The target is Immunity protein 10, from Gammaproteobacteria.

Target sequence: MGTFAFEAKSVAIEQPVGEFHLVGFADSEFNTNIYLMLQRALEFDDQDVELGMDTYHVEWCGQESSGYGGISQFVLKTNCAEITFSPNTAETLDGLVRLFISFQLSPSEHLALRAALTSIFEGSGCLVVAGA

Starting minibinder: RRRRIEELRERLFEALDRRVEPWAASMSSPFRAFAMRAVFPLLARAVKDFFRDEGLELTLEEIRDLVDAYRAARR

Predicted starting complex, target first:
Amino acid sequence: MGTFAFEAKSVAIEQPVGEFHLVGFADSEFNTNIYLMLQRALEFDDQDVELGMDTYHVEWCGQESSGYGGISQFVLKTNCAEITFSPNTAETLDGLVRLFISFQLSPSEHLALRAALTSIFEGSGCLVVAGA
Amino acid sequence: RRRRIEELRERLFEALDRRVEPWAASMSSPFRAFAMRAVFPLLARAVKDFFRDEGLELTLEEIRDLVDAYRAARR
Repeated sequence: MGTFAFEAKSVAIEQPVGEFHLVGFADSEFNTNIYLMLQRALEFDDQDVELGMDTYHVEWCGQESSGYGGISQFVLKTNCAEITFSPNTAETLDGLVRLFISFQLSPSEHLALRAALTSIFEGSGCLVVAGA
Repeated sequence: RRRRIEELRERLFEALDRRVEPWAASMSSPFRAFAMRAVFPLLARAVKDFFRDEGLELTLEEIRDLVDAYRAARR
């Protein structure tokens, strides 16, 4: 409870149907048991705002552990990410407060990840890109 | 209102089918199975838009319930 760490052997950076930014971190490409999925629509209408759907969506290992928003800090480093969830979101995520994800990406893949996360977290102020 | 949502359910599910197919096809091959686990934001927006066109403004809870029902029906 509280803190979890895994190695993402699969990192997805996609724009499905040209309508979403999508970043996924998964422990395995084919037999996925552990994953974090982040998505944000490219555009929002007034109803999205009224419903609280005018931000990114987070899913942690199943739809039952998901919601809109709820990351208080996302620290992107060269070979890992350190994620802190708000207290309300941690309750939705089965008590997950801190998540550490390790990965190995080429420089070009890391730039793509950084750009996608910048778009996903636009306006949220939670993304921190660390030099280490 | 609940009755109206149930009357529209079959048409909703057909509309959702038309959204899921191109979404899944647009994902790269290594991530296609992974992507189907994370289809909720697509379906939630589709449900929202469908009922708005029918003159109904659903709550997020109602939207989530319909997405759950759709996924159960398409297992």

All structures and binding changes here are computed predictions, not laboratory measurements.

## Variant 1

Does it hurt binding to give the binder leucine in place of Arg19, glycine in place of Ala44 and alanine in place of Leu60?

Result: Yes, predicted binding suffers badly. No reliable pose emerges to explain why. Leu60 originally rests against target Met53 and Tyr68, which Ala44 grazes, so shrinking both may leave that hydrophobic patch uncovered.

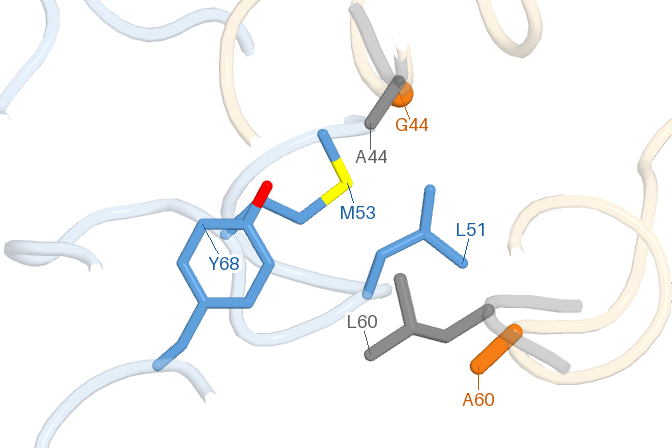
Alanine in place of Leu60 and glycine in place of Ala44, overlaid on the earlier pose (old side chains gray, new orange), with target Leu51, Met53 and Tyr68 in blue. Throughout, dashed lines are the polar contacts of just the one model drawn; the description keeps to bonds found in a majority of the models.

## Variant 2

Which way does affinity shift with methionine in place of Leu60 and arginine in place of Asp68?

Result: Upward, by prediction, making this the incumbent, or best design so far. Flexible Met60 keeps leucine's contacts and adds target Leu51, which binder Ile63 now also meets. Position 68 trades a hydrogen bond to target Gln63 for a salt bridge with target Glu64. Either mutation could be responsible.

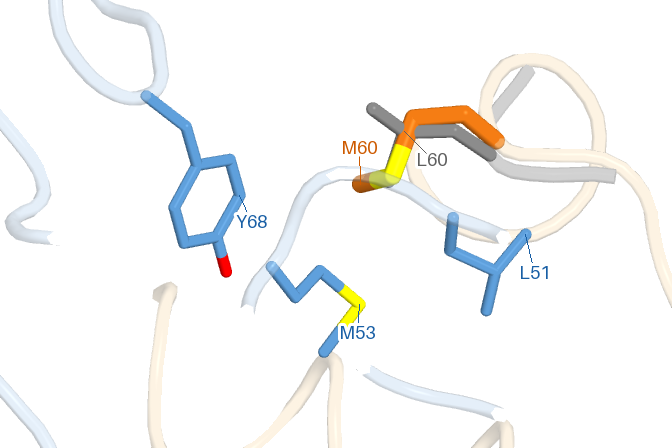
Methionine in place of Leu60, beside target Leu51, Met53 and Tyr68.

## Variant 3

Is binding better with tryptophan in place of Met60, glutamate in place of Ile63 and glycine in place of Arg68?

Result: No, it is predicted to be far worse. The pose is uncertain, but glycine cannot keep the salt bridge to target Glu64, and added bulk and charge may fit poorly around target Leu51.

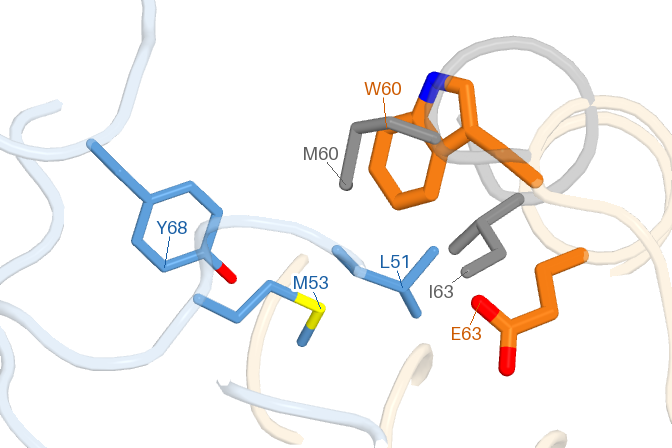
Tryptophan in place of Met60 and glutamate in place of Ile63, with target Leu51, Met53 and Tyr68.

## Variant 4

Would tryptophan in place of Arg45 and lysine in place of Arg68 harm binding?

Result: Yes, modelled binding falls sharply. Trp45 still lies against target Phe20 and Met53, but loses arginine's salt bridge to target Asp48 and hydrogen bond to the target's Glu43 backbone. Lys68 preserves its salt bridge, so position 45 is the likelier cause.

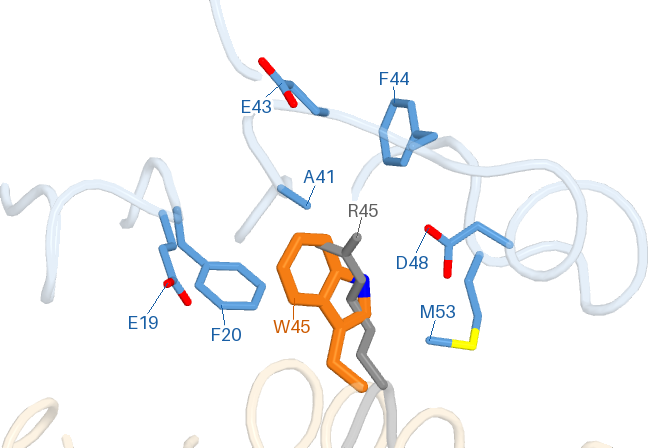
Tryptophan in place of Arg45, with target Phe20, Glu43, Asp48 and Met53.

## Variant 5

Where does affinity go with isoleucine in place of Pro30, arginine in place of Phe31 and lysine in place of Arg45?

Result: Neither up nor down; predicted affinity is about the same, and the incumbent stays. Lys45 retains the salt bridge to target Asp48, suggesting that either positive side chain serves. Ile30 only brushes target Glu29, while Arg31 pairs with it, perhaps offsetting lost hydrogen bonds.

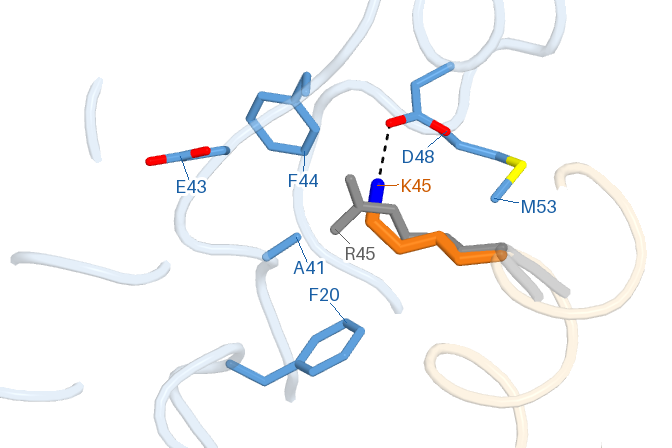
Lysine in place of Arg45, with target Phe20, Ala41, Asp48 and Met53.

## Variant 6

Does binding improve with tyrosine in place of Pro30, histidine in place of Arg52 and serine in place of Glu57?

Result: No, computed binding is essentially unchanged, and nothing carries forward. Tyr30 adds a hydrogen bond to target Glu29, and Ser57 removes a negative charge near target Glu50, but His52 gives up the salt bridge to target Asp45. These effects may cancel.

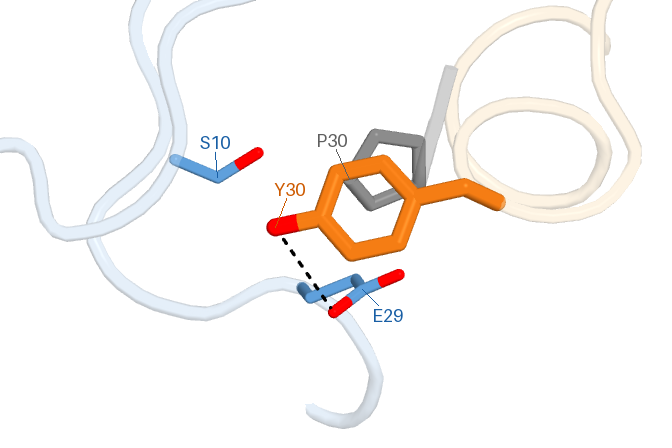
Tyrosine in place of Pro30, near target Ser10 and Glu29.

## Variant 7

Is there a cost to arginine in place of Lys48, lysine in place of Arg52 and tyrosine in place of Arg71?

Result: Yes, a large one in predicted binding. Arg48 keeps the salt bridges to target Asp45 and Asp48, but Lys52 no longer pairs with that Asp45, and Tyr71 loses the hydrogen bond to target Gln63. Binder Arg45 also leaves target Phe20 and Ala41, suggesting the disturbance spreads.

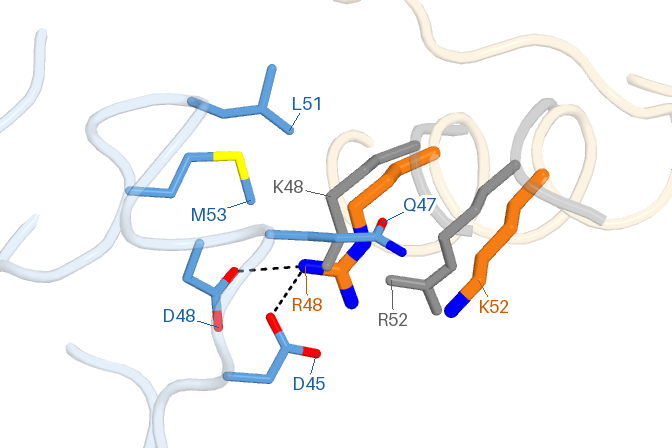
Arginine in place of Lys48 and lysine in place of Arg52, with target Asp45, Gln47 and Asp48.

## Variant 8

In which direction do isoleucine in place of Phe31, glutamate in place of Lys48 and leucine in place of Arg64 move affinity?

Result: Downward; expected affinity plunges. Without a dependable pose the cause is uncertain, but Lys48 pairs with target Asp45 and Asp48, and glutamate there would probably repel both.

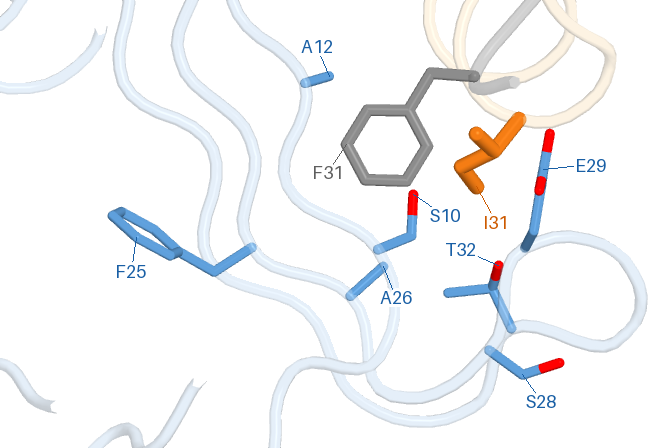
Isoleucine in place of Phe31, with target Ala12, Ala26 and Glu29.

## Variant 9

Is binding stronger with proline in place of Ser29, tyrosine in place of Phe40 and leucine in place of Met60?

Result: Stronger, yes, as modelled, and this becomes the incumbent. The contacts do not explain it: Tyr40 keeps target His57 and Gln63 but loses target Tyr68, and Leu60 touches only target Met53. Pro29 makes no lasting contact, though it may steady the start of the binder's second helix.

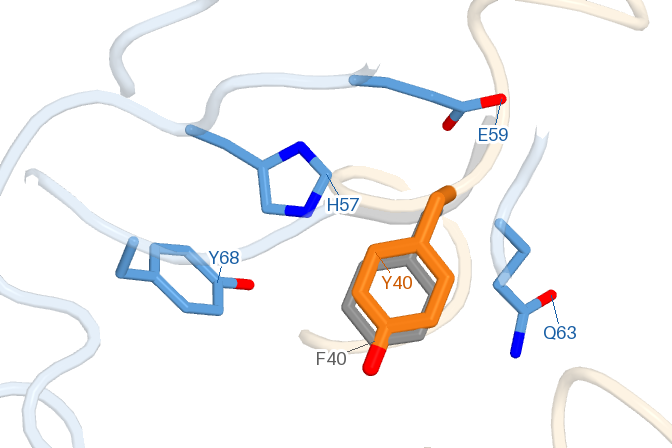
Tyrosine in place of Phe40, with target His57, Glu59, Gln63 and Tyr68.

## Variant 10

Does binding suffer with glutamate in place of Arg19, arginine in place of Pro30 and leucine in place of Phe34?

Result: No, predicted binding improves, and all three mutations join the incumbent. Arg30 forms a salt bridge with target Glu29, which proline only skimmed. The smaller Leu34 sits against target Ala26 and Thr32. Binder position 19 releases the target's Glu19, and binder Arg45 switches to it from target Asp48. Binder Arg71 also pairs with target Glu59, so better charge matching may contribute.

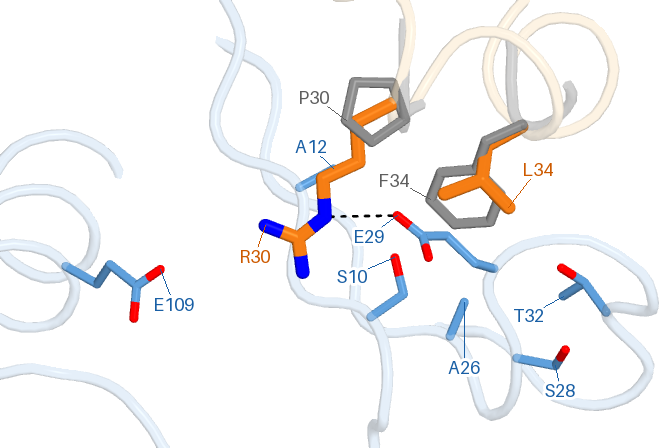
Leucine in place of Phe34 and arginine in place of Pro30, with target Ala26, Glu29 and Thr32.

## Variant 11

Does affinity rise or fall with alanine in place of Pro41 and glutamate in place of Arg68?

Result: Computed affinity falls. Lacking proline's ring, Ala41 keeps target Phe20 and Gln39 but misses target His57. Glu68 loses the salt bridge to target Glu64, whose charge it now shares. Both losses plausibly matter.

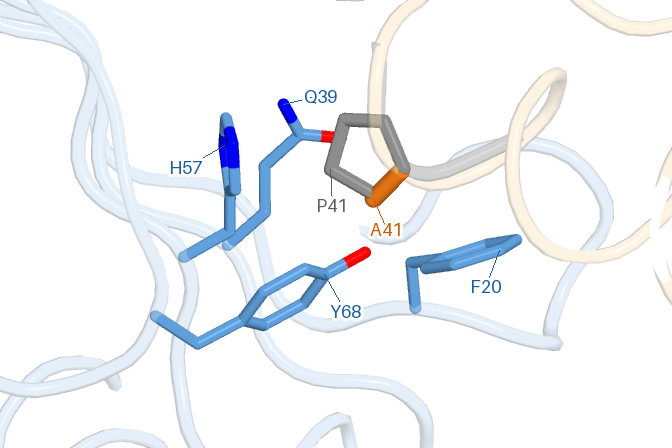
Alanine in place of Pro41, with target Phe20, Gln39 and His57.

## Variant 12

Is binding better after putting methionine in place of both Arg45 and Arg52?

Result: No, it is predicted to be worse. Met45 nestles against target Phe20, Ala41 and Phe44, and Met52 against target Gln47. That packing apparently cannot replace the lost salt bridges to target Glu19 and Asp45.

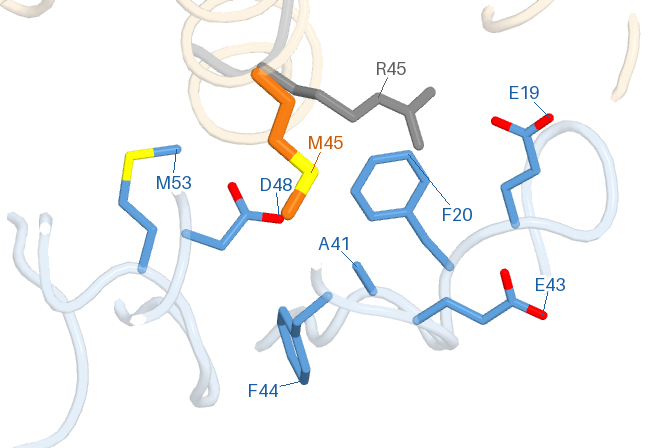
Methionine in place of Arg45, with target Glu19, Phe20, Ala41 and Phe44.

## Variant 13

Would valine in place of Arg45, asparagine in place of Lys48 and lysine in place of Glu57 weaken binding?

Result: Yes, modelled binding weakens. The short, neutral Val45 and Asn48 forfeit salt bridges to target Glu19, Asp45 and Asp48. Asn48 hydrogen-bonds to target Gln47, and Lys57, in a binder loop, pairs with target Glu50, but this seems insufficient compensation.

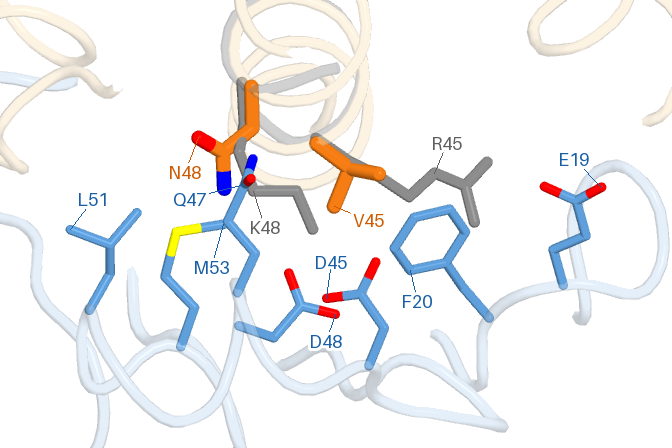
Asparagine in place of Lys48 and valine in place of Arg45, with target Glu19, Asp45, Gln47 and Asp48.

## Variant 14

How does affinity shift with leucine in place of Phe31, phenylalanine in place of Ala44 and tyrosine in place of Thr59?

Result: Steeply downward, by prediction. Leu31 loses the aromatic ring's contact with target Val11. Bulky Phe44 meets target Tyr68 while binder Tyr40, which touches it in the incumbent, loses it, possibly through crowding. Tyr59, like threonine, only grazes target Leu51.

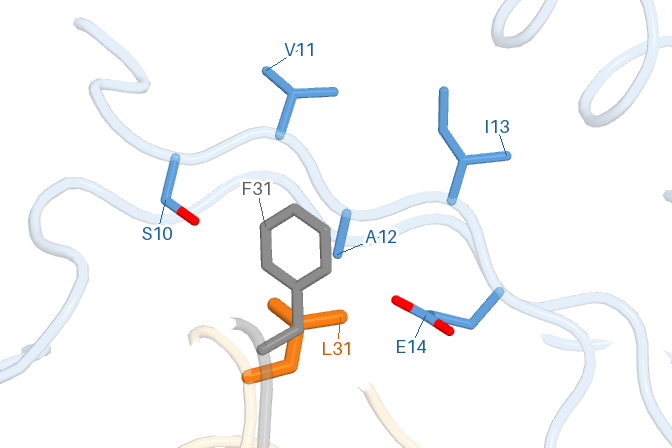
Leucine in place of Phe31, beside target Val11, Ala12 and Glu14.

## Variant 15

Do asparagine in place of Ser28, methionine in place of Arg30 and leucine in place of Pro41 improve binding?

Result: No, computed binding is far worse. Asn28 loses serine's hydrogen bonds to target Glu14, and neutral Met30 cannot form the salt bridge with target Glu29. Leu41 adds contacts with target Arg40 and Tyr68, yet binder Ser26 lets go of target Val17, hinting that the binder sits differently.

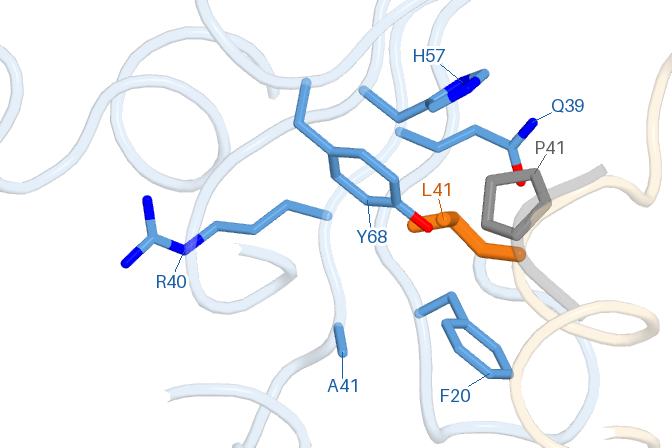
Leucine in place of Pro41, with target Phe20, Gln39, Arg40, His57 and Tyr68.

## Variant 16

Does it hurt to put phenylalanine in place of Tyr40 and lysine in place of both Leu43 and Leu60?

Result: Yes, predicted binding drops greatly. Phe40 keeps tyrosine's contacts, so the lysines are likelier causes. Lys60 leaves target Met53 for the target's Tyr68 and Leu51 backbone, bringing charge into a hydrophobic patch. Lys43 has no stable target contact and may unsettle the binder's fold.

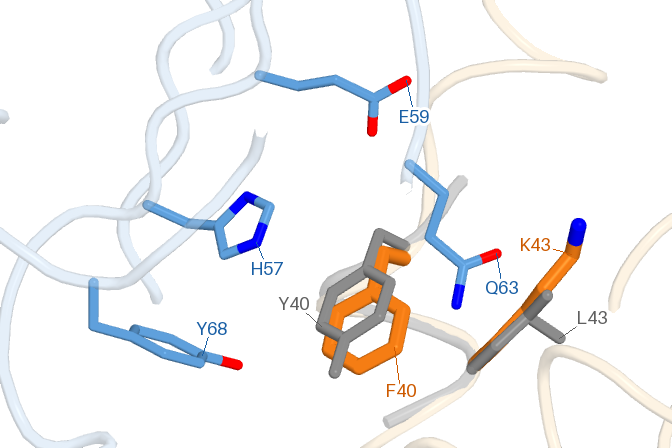
Phenylalanine in place of Tyr40 and lysine in place of Leu43, with target His57, Gln63 and Tyr68.

## What the predictions favor

Variant 10 is the best overall, with a confidently modelled interface and far better predicted binding than the start. It carries Glu19, Pro29, Arg30, Leu34, Tyr40 and Arg68, with position 60 back at leucine.

Final sequence: RRRRIEELRERLFEALDREVEPWAASMSPRFRALAMRAVYPLLARAVKDFFRDEGLELTLEEIRDLVRAYRAARR

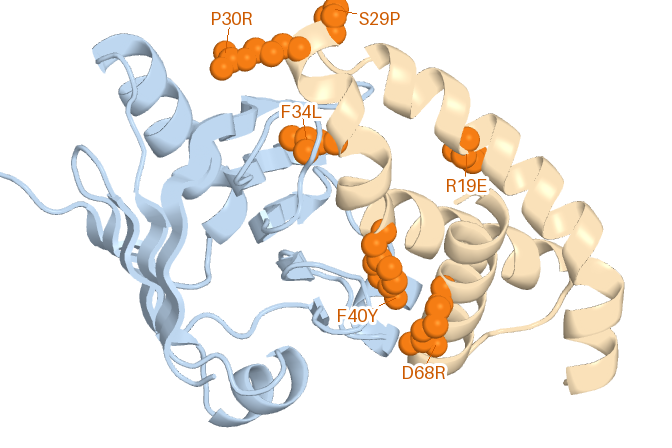
The final complex, target pale blue and binder pale orange, with side chains that differ from the start as orange spheres.

Every variant combines mutations, so preferences at single positions are inferences. Chiefly, the predictions favor positive side chains facing this target's acids: binder Arg30, Arg45, Arg52, Arg68 and Arg71 pair with target Glu29, Glu19, Asp45, Glu64 and Glu59, respectively, and binder Lys48 spans target Asp45 and Asp48. Placement seems to matter too, since lysine is tolerated at 45, while the variant exchanging Lys48 and Arg52 fares badly.

They also favor close-fitting nonpolar contacts: binder Trp23 on target Pro16 and Val17, Phe31 and Leu34 on the target's strands, Tyr40 and Pro41 around target His57, and leucine or methionine at 60 on target Met53. The binder's small Ser26 and Ser28 add hydrogen bonds.

On the binder, the predictions argue against neutral residues at 45, acids at 48 or 68, bulk at 44, replacing Pro41, and tiny, oversized or charged side chains at 60.